Q: What chemical problem does a binder face on the flavin reductase like domain-containing protein from the Terrabacteria group?

A: It has to cover nonpolar side chains spread over strands, helices and loops, while accommodating the charges and exposed backbone among them. Burying nonpolar surface is generally favorable, but polar groups that lose their water need new partners.

Q: The target sequence is: MSSISSKDYQSSQLVHHEVFRNVISHFTSGVSIITVRENDIDYGLTASAVCSVSLEPPMLLVCANKNTGTRHAISKAGSFTVNILGENQGELALQFARSNTEKFNDVEKIYGELGNPVLNNSLAQLECRVVEEVMGGTHSVFLAQVQNAHASEGDPLVYFKGKFGQFKQS

The starting design, a 78-residue minibinder with three helices, is: DDEGLSPEDRKLLGDVLAVDPEYMLDAFSKHIEEMKEKLRKTSSEKEKEWLTKVIKGLKKAYDEFEAGYREMLAKYGN

Predicted complex (target, then binder):
């Protein structure tokens, strides 16, 4: 998986069916980091892969665990980035799953058009605006419209039955 | 292949990555109902068109999610 520069990221900001479809094809059993900046603080959490809702308009659902810091920040900011992890990024998934203030330590990031962190070394990045939040039990489910998307070549990080793995069969 | 996860890390990832499929189906339903309510209230033809597409997408996503869940249960459950 190759990193994307800020320049290359900007040149790929147009969102249309083919870009969105390519990004979503990486979502089978993938692992994502949801990132948001609120009140000059960066937040992030490890979350399940997103579900595609619509290609036109480009819509998705994101299910986020009840990490009150990041979930609260998303609700207040009204936007977030979905950063789909590549197969070699299991340590990053663990880093953002832990409850601590050092989640972004040594993490390469840029800031996207919506003002949120974009983990430009991840497999794919989608900048999203929140349309609706449904809150329940242990999770919130955000319905969001994708504003910008980029995907690199590579295989996604998958998580199945307590293991990170490679599922090269689709 | 990362089979060396500690019991603590495995539990941590399980807690943050596992989503009850019934909760997801319920969330789809709630989003559909919210969008339908917005559709009923709006007088904007552009918003009506947008909401109609979103509702159609949500219903399709619900059906696909449910089908995948049922297939998983048949393969790995009782």
């Amino acid at each position: 998986m190759s990193s994307i520069s800020s320049k290359d990221y900007q040149s790929s900001q147009l969102v249309h069916h083919e870009v969105f479809r390519n990004v979503i094809s990486h979502f089978t059993s993938g692992v994502s980091i949801i990132t948001v900046r609120e009140n000059d603080i960066d937040y992030g959490l490890t979350a399940s892969a997103v579900c595609s809702v619509s290609l036109e308009p480009p819509m998705l659902l994101v299910c986020a665990n009840k990490n009150t810091g990041t979930r609260h920040a998303i609700s207040k900011a009204g936007s977030f980035t979905v950063n789909i992890l590549g197969e070699n990024q299991g340590e990053l998934a663990l880093q953002f799953a832990r409850s601590n203030t050092e989640k972004f330590n040594d993490v390469e990031k840029i800031y996207g058009e919506l003002g949120n962190p974009v983990l430009n070394n991840s497999l794919a990045q989608l900048e999203c605006r929140v349309v609706e939040e449904v809150m329940g039990g242990t999770h919130s489910v955000f319905l969001a419209q994708v504003q910008n998307a980029h995907a690199s070549e590579g295989d996604p990080l998958v998580y199945f039955k307590g293991k990170f793995g490679q599922f090269k069969q689709s | 292949d990362d089979e060396g996860l500690s019991p603590e890390d495995r539990k941590l990832l399980g807690d943050v990555l596992a989503v009850d499929p019934e909760y997801m189906l319920d969330a789809f339903s709630k989003h559909i109902e919210e969008m339908k309510e917005k559709l009923r209230k709006t007088s904007s033809e552009k918003e009506k068109e947008w909401l109609t597409k979103v509702i159609k997408g949500l219903k399709k996503a619900y059906d696909e999610f449910e089908a995948g869940y049922r297939e998983m249960l048949a393969k790995y459950g009782n």

What kind of evidence do we have?

A: All structures and outcomes here are computed predictions rather than measurements, so real binding may differ. Each variant is made from, and compared with, the best so far, called the working design.

Q: Does the binder attach better after M35->W?

A: No, it is predicted to attach less well. M35, on helix 2, rests against target E132 and L143. With tryptophan the binder cannot be placed reliably, perhaps because the rigid ring is too bulky there.

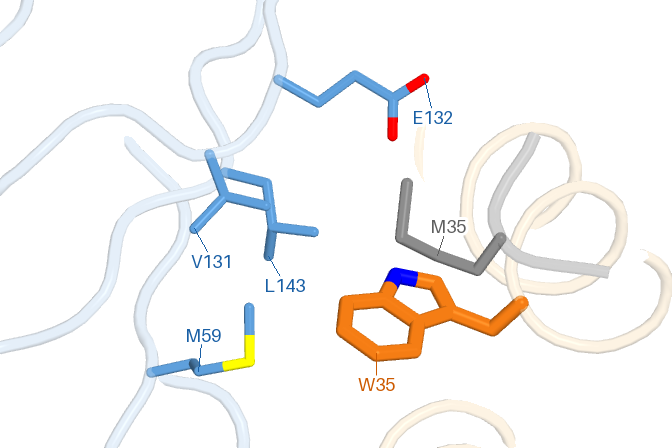
M35->W beside target M59, V131, E132 and L143, with the old side chain gray, the new one orange and target residues blue. In every panel, a dashed line is a polar contact in that particular model; the text goes by what most predictions agree on, which may be fewer bonds.

Q: I'm tempted to drop F65->Y. Would I miss a better binder?

A: Yes, keep it; predicted binding is far better, and this becomes the working design. Both rings, on helix 3, lie against target C51. The added hydroxyl has no evident partner, and binder G14 loses a backbone hydrogen bond to target Y159, so the contacts don't explain the gain.

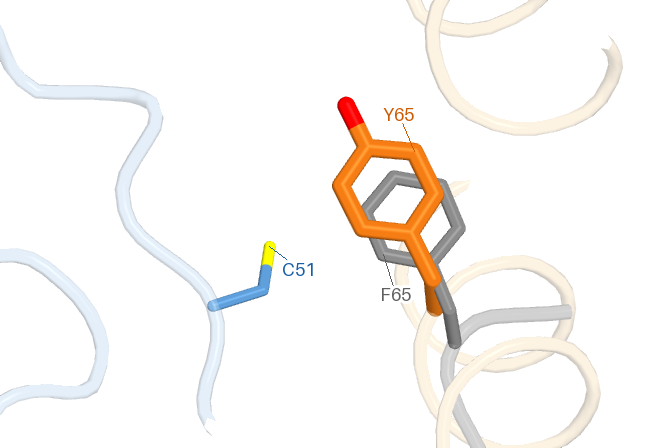
F65->Y beside target C51.

Q: Does L13->P hurt binding?

A: Yes, badly, in the prediction. L13 on helix 1 nestles against target L94, Y159 and F164, and the variant has no dependable bound arrangement. Proline lacks the backbone NH that a helix uses, so it probably distorts helix 1 while removing nonpolar contact.

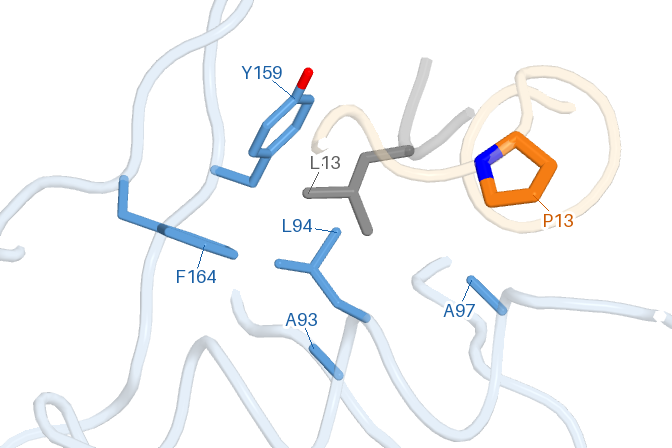
L13->P, overlaid on the earlier pose, with target A93, L94, A97, Y159 and F164.

Q: Does L12->I/L13->M/K53->T gain or lose affinity?

A: It loses predicted affinity. On helix 1, I12 keeps leucine's contacts with target A97 and R98, while M13 keeps the old partners and adds target A93. On helix 3, K53 lies against target P57, which the shorter threonine only grazes. Binder V54 also loses touch with that proline, but no single change can be blamed.

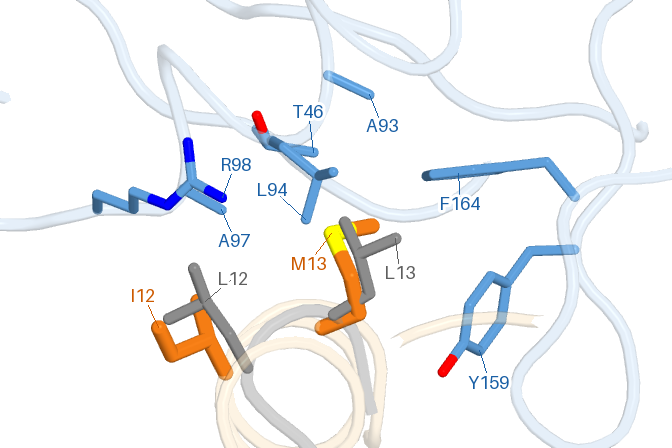
L12->I/L13->M with target T46, A93, L94, A97, R98, Y159 and F164.

Q: What would you expect from D2->G/K38->F/L58->I?

A: Expect much weaker binding, with no trustworthy placement. In the working design, D2 has no lasting partner, K38 forms a salt bridge with target E132, and L58 on helix 3 meets target V53 and L143. Losing the charge pair could matter, as could isoleucine's branching near the backbone.

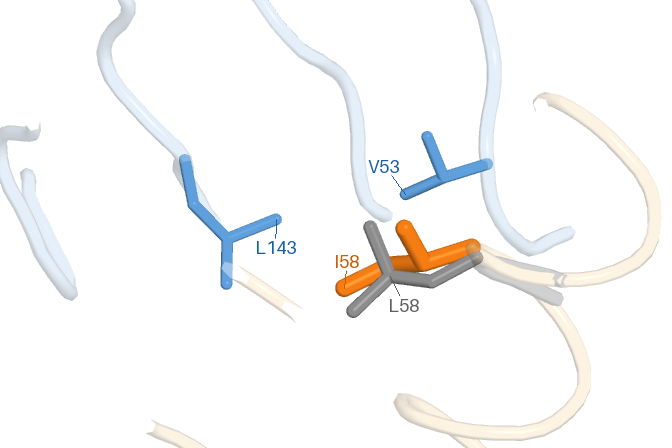
L58->I with target V53 and L143.

Q: Is attachment better after D1->S?

A: No, it is modelled as about the same, and the working design stays. Serine gives up the terminal aspartate's salt bridge to target K163 and finds no steady replacement, which suggests that this pairing contributes little.

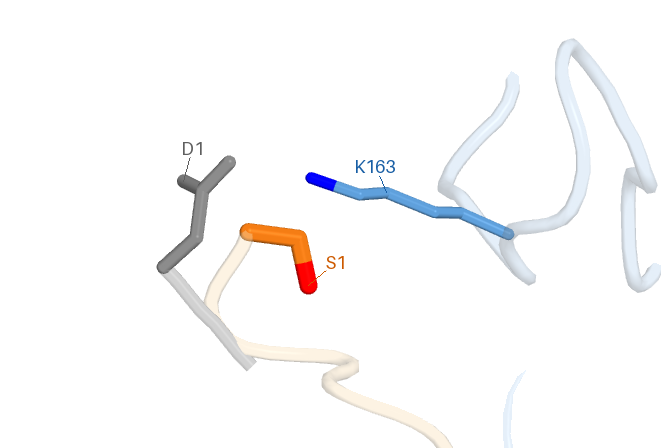
D1->S with target K163.

Q: Would dropping A18->L/K46->Y/L58->A mean missing a better binder?

A: No, drop it; predicted binding declines sharply. Loop residue A18 just brushes target H139, whereas leucine reaches target I24, S25 and Y159. Binder position 46 has no steady partner either way. A58 makes a backbone hydrogen bond with target V53 but loses leucine's packing against target V53 and L143, a plausible cause that this variant cannot isolate.

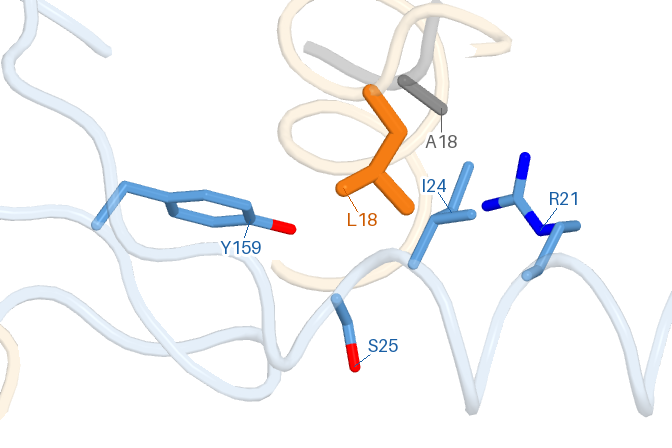
A18->L, with the old binder overlaid on the new pose, near target R21, I24, S25 and Y159.

Q: Does L13->R hurt binding?

A: Yes, it is predicted to hurt. Arginine still touches target Y159 and F164, adds target K163 and hydrogen-bonds to the backbone of target G162, but leaves target L94. The polar bond apparently cannot repay putting a charge where leucine fits a nonpolar patch.

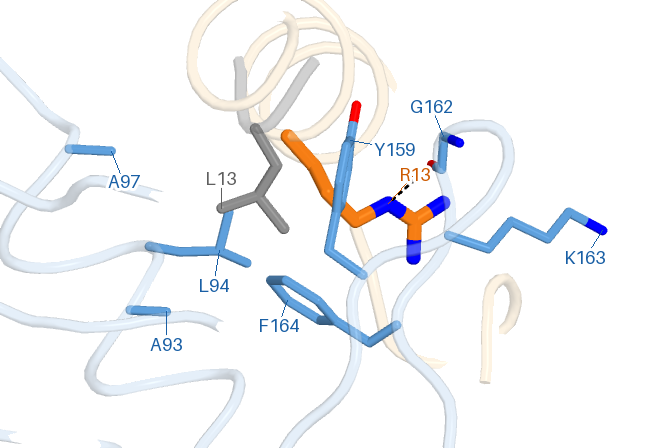
L13->R with target A93, L94, A97, Y159, G162, K163 and F164.

Q: Tell me whether L58->F gains or loses affinity.

A: It loses a great deal of computed affinity. Leucine's fit against target V53 and L143 gives way to an uncertain binding mode. Phenylalanine is also nonpolar, so size or shape is the likely trouble.

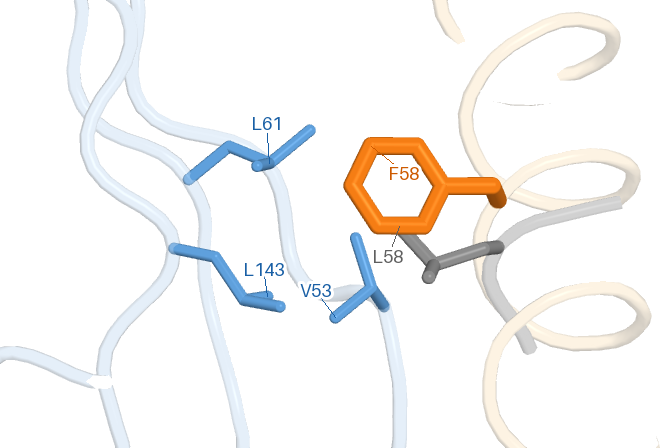
L58->F with target V53, L61 and L143.

Q: What should I expect from K38->M/L58->K/A61->K?

A: Expect far weaker binding, and no clearly defined complex. Methionine cannot keep K38's salt bridge to target E132. Lysines replace both L58 and A61, which skims target S52 and V53. Bringing charges toward the nonpolar target V53 and L143 may be costly, though the effects are entangled.

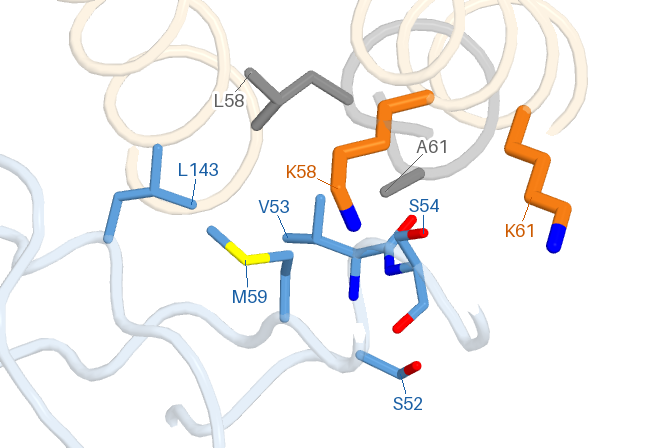
L58->K/A61->K, overlaid on the earlier pose, with target S52, V53, S54, M59 and L143.

Q: Does the binder hold on better with R10->K?

A: No, it is predicted to hold about as before, so R10 stays. This helix 1 arginine touches target G162 and has a backbone hydrogen bond with target Y159. Lysine hardly reaches either, suggesting that those contacts are dispensable.

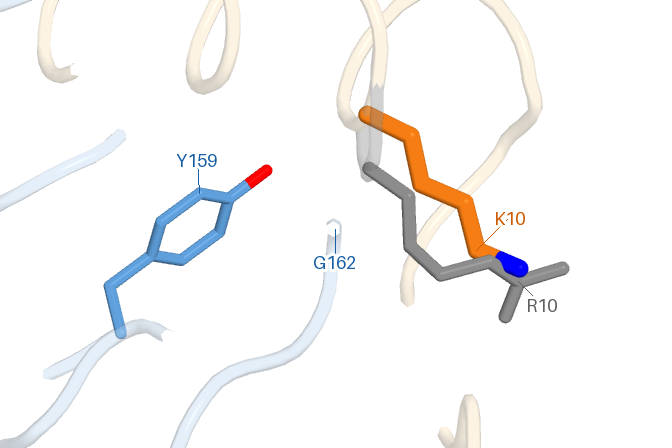
R10->K with target Y159 and G162.

Q: If I skip L58->Y, do I miss a better binder?

A: No, modelled binding falls steeply. Leucine's contacts with target V53 and L143 have no reliable counterpart, because the variant's placement is uncertain. As with phenylalanine, an aromatic ring seems not to fit.

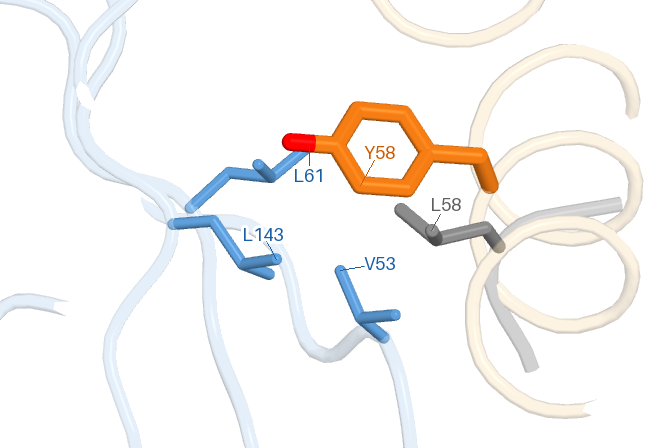
L58->Y with target V53, L61 and L143.

Q: Does L17->K/F28->Q/V54->L harm binding?

A: Yes, the predicted harm is large, and no convincing complex emerges. All three helices are affected: in the working design L17 meets target T46, A47, S48 and Y159, F28 meets target C51 and L61, and V54 meets target P57 and M59. Making two nonpolar contacts polar probably contributes, but each change's share is unknown.

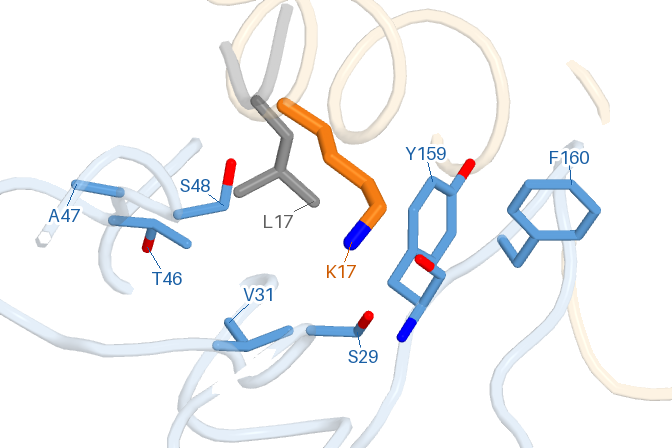
L17->K, overlaid on the earlier pose, with target S29, V31, T46, A47, S48, Y159 and F160.

Q: Does affinity rise or fall with W50->Q?

A: Predicted affinity falls a long way. The tryptophan on helix 3 spreads across target P57, M59 and V131, while glutamine makes no lasting contact. A smaller, polar side chain presumably cannot cover this broad nonpolar surface.

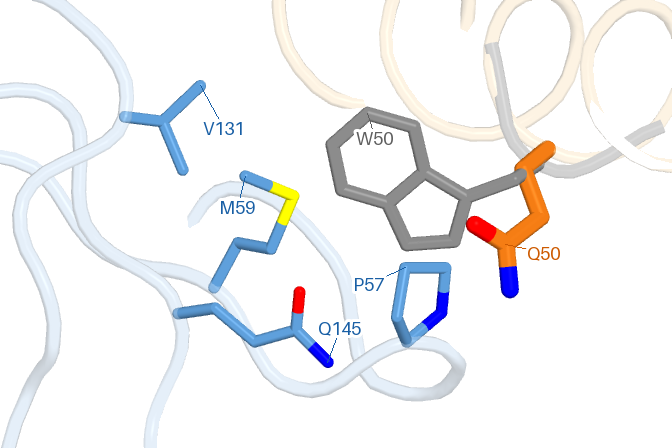
W50->Q with target P57, M59, V131 and Q145.

Q: What would you expect of M35->N?

A: Weaker binding is expected. Asparagine hydrogen-bonds to target E132, as binder H31 now does, but methionine's contact with target L143 disappears. Taken with the tryptophan variant, this suggests a preference for a flexible, nonpolar side chain of moderate size.

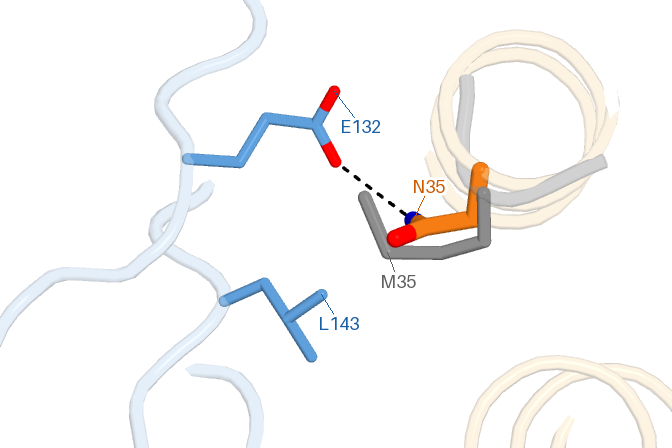
M35->N with target E132 and L143.

Q: Does the binder attach better after Y23->E?

A: Yes, it is predicted to attach better, and the change joins the working design. Y23 on helix 2 leans on target G137. Glutamate contacts target G136 as well, and hydrogen-bonds to the backbone of target G137, T138 and H139 and to that threonine's side chain. A carboxylate is well suited to accepting bonds from a loop's NH groups, which probably explains the gain.

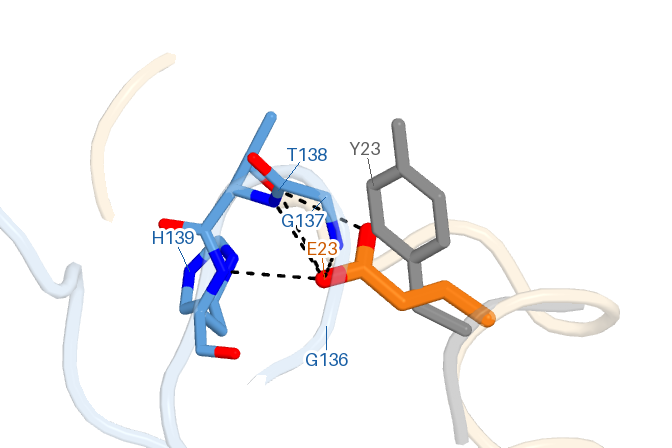
Y23->E with target G136, G137, T138 and H139.

Q: Would leaving out G57->K cost me a better binder?

A: No, leave it out; computed binding is far poorer. G57 on helix 3 scarcely touches target V53. Lysine reaches target M59, but the binder shifts, and its E23 loses the bond to the backbone of target H139. There may be too little room for a long side chain.

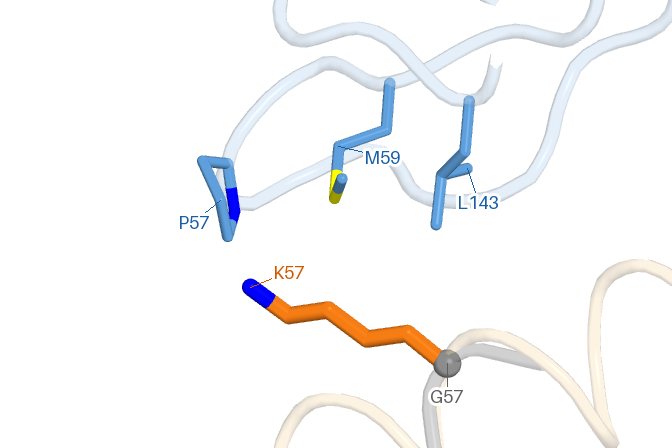
G57->K, with the old binder overlaid on the new pose, near target P57, M59 and L143.

Q: Does D1->S/A18->Y/E34->K hurt binding?

A: No, it is predicted to help, and all three changes are carried forward. Binder position 1 has no steady partner before or after, and position 18 still only brushes target H139. On helix 2, E34 puts a negative charge beside target E132, whereas lysine forms a salt bridge with it and touches target V134. Turning repulsion into attraction is the likeliest explanation, although no variant isolates E34->K.

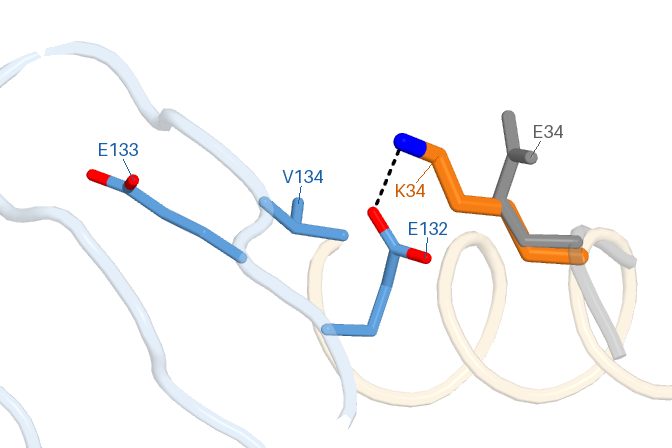
E34->K with target E132, E133 and V134.

Q: Which design is best overall?

A: The one carrying D1->S/A18->Y/Y23->E/E34->K/F65->Y. It is predicted to bind far better than the start, with a confidently modelled interface. Its sequence is: SDEGLSPEDRKLLGDVLYVDPEEMLDAFSKHIEKMKEKLRKTSSEKEKEWLTKVIKGLKKAYDEYEAGYREMLAKYGN

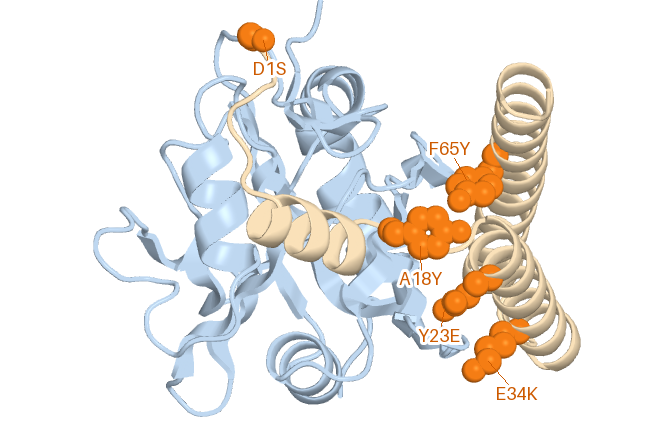
The final complex, with the target pale blue, the binder pale orange and side chains that differ from the start as orange spheres.

Q: What does this target want from a binder?

A: The predictions favor well-fitted nonpolar side chains: leucine at binder position 13 against target L94, Y159 and F164, methionine at 35 against target L143, tryptophan at 50 across target P57, M59 and V131, and leucine at 58 against target V53 and L143. Binder L17 and F28 look useful too, though that evidence comes from combined changes. Tyrosine is strongly favored over phenylalanine at 65, for unclear reasons.

Around these contacts, they favor glutamate at 23 for the target loop at G137 and T138, and probably lysines at 34 and 38 facing target E132. They disfavor proline or arginine at 13, tryptophan or asparagine at 35, glutamine at 50, lysine in place of glycine at 57, and aromatic rings at 58. They also argue against giving up a fitted nonpolar contact to gain a hydrogen bond.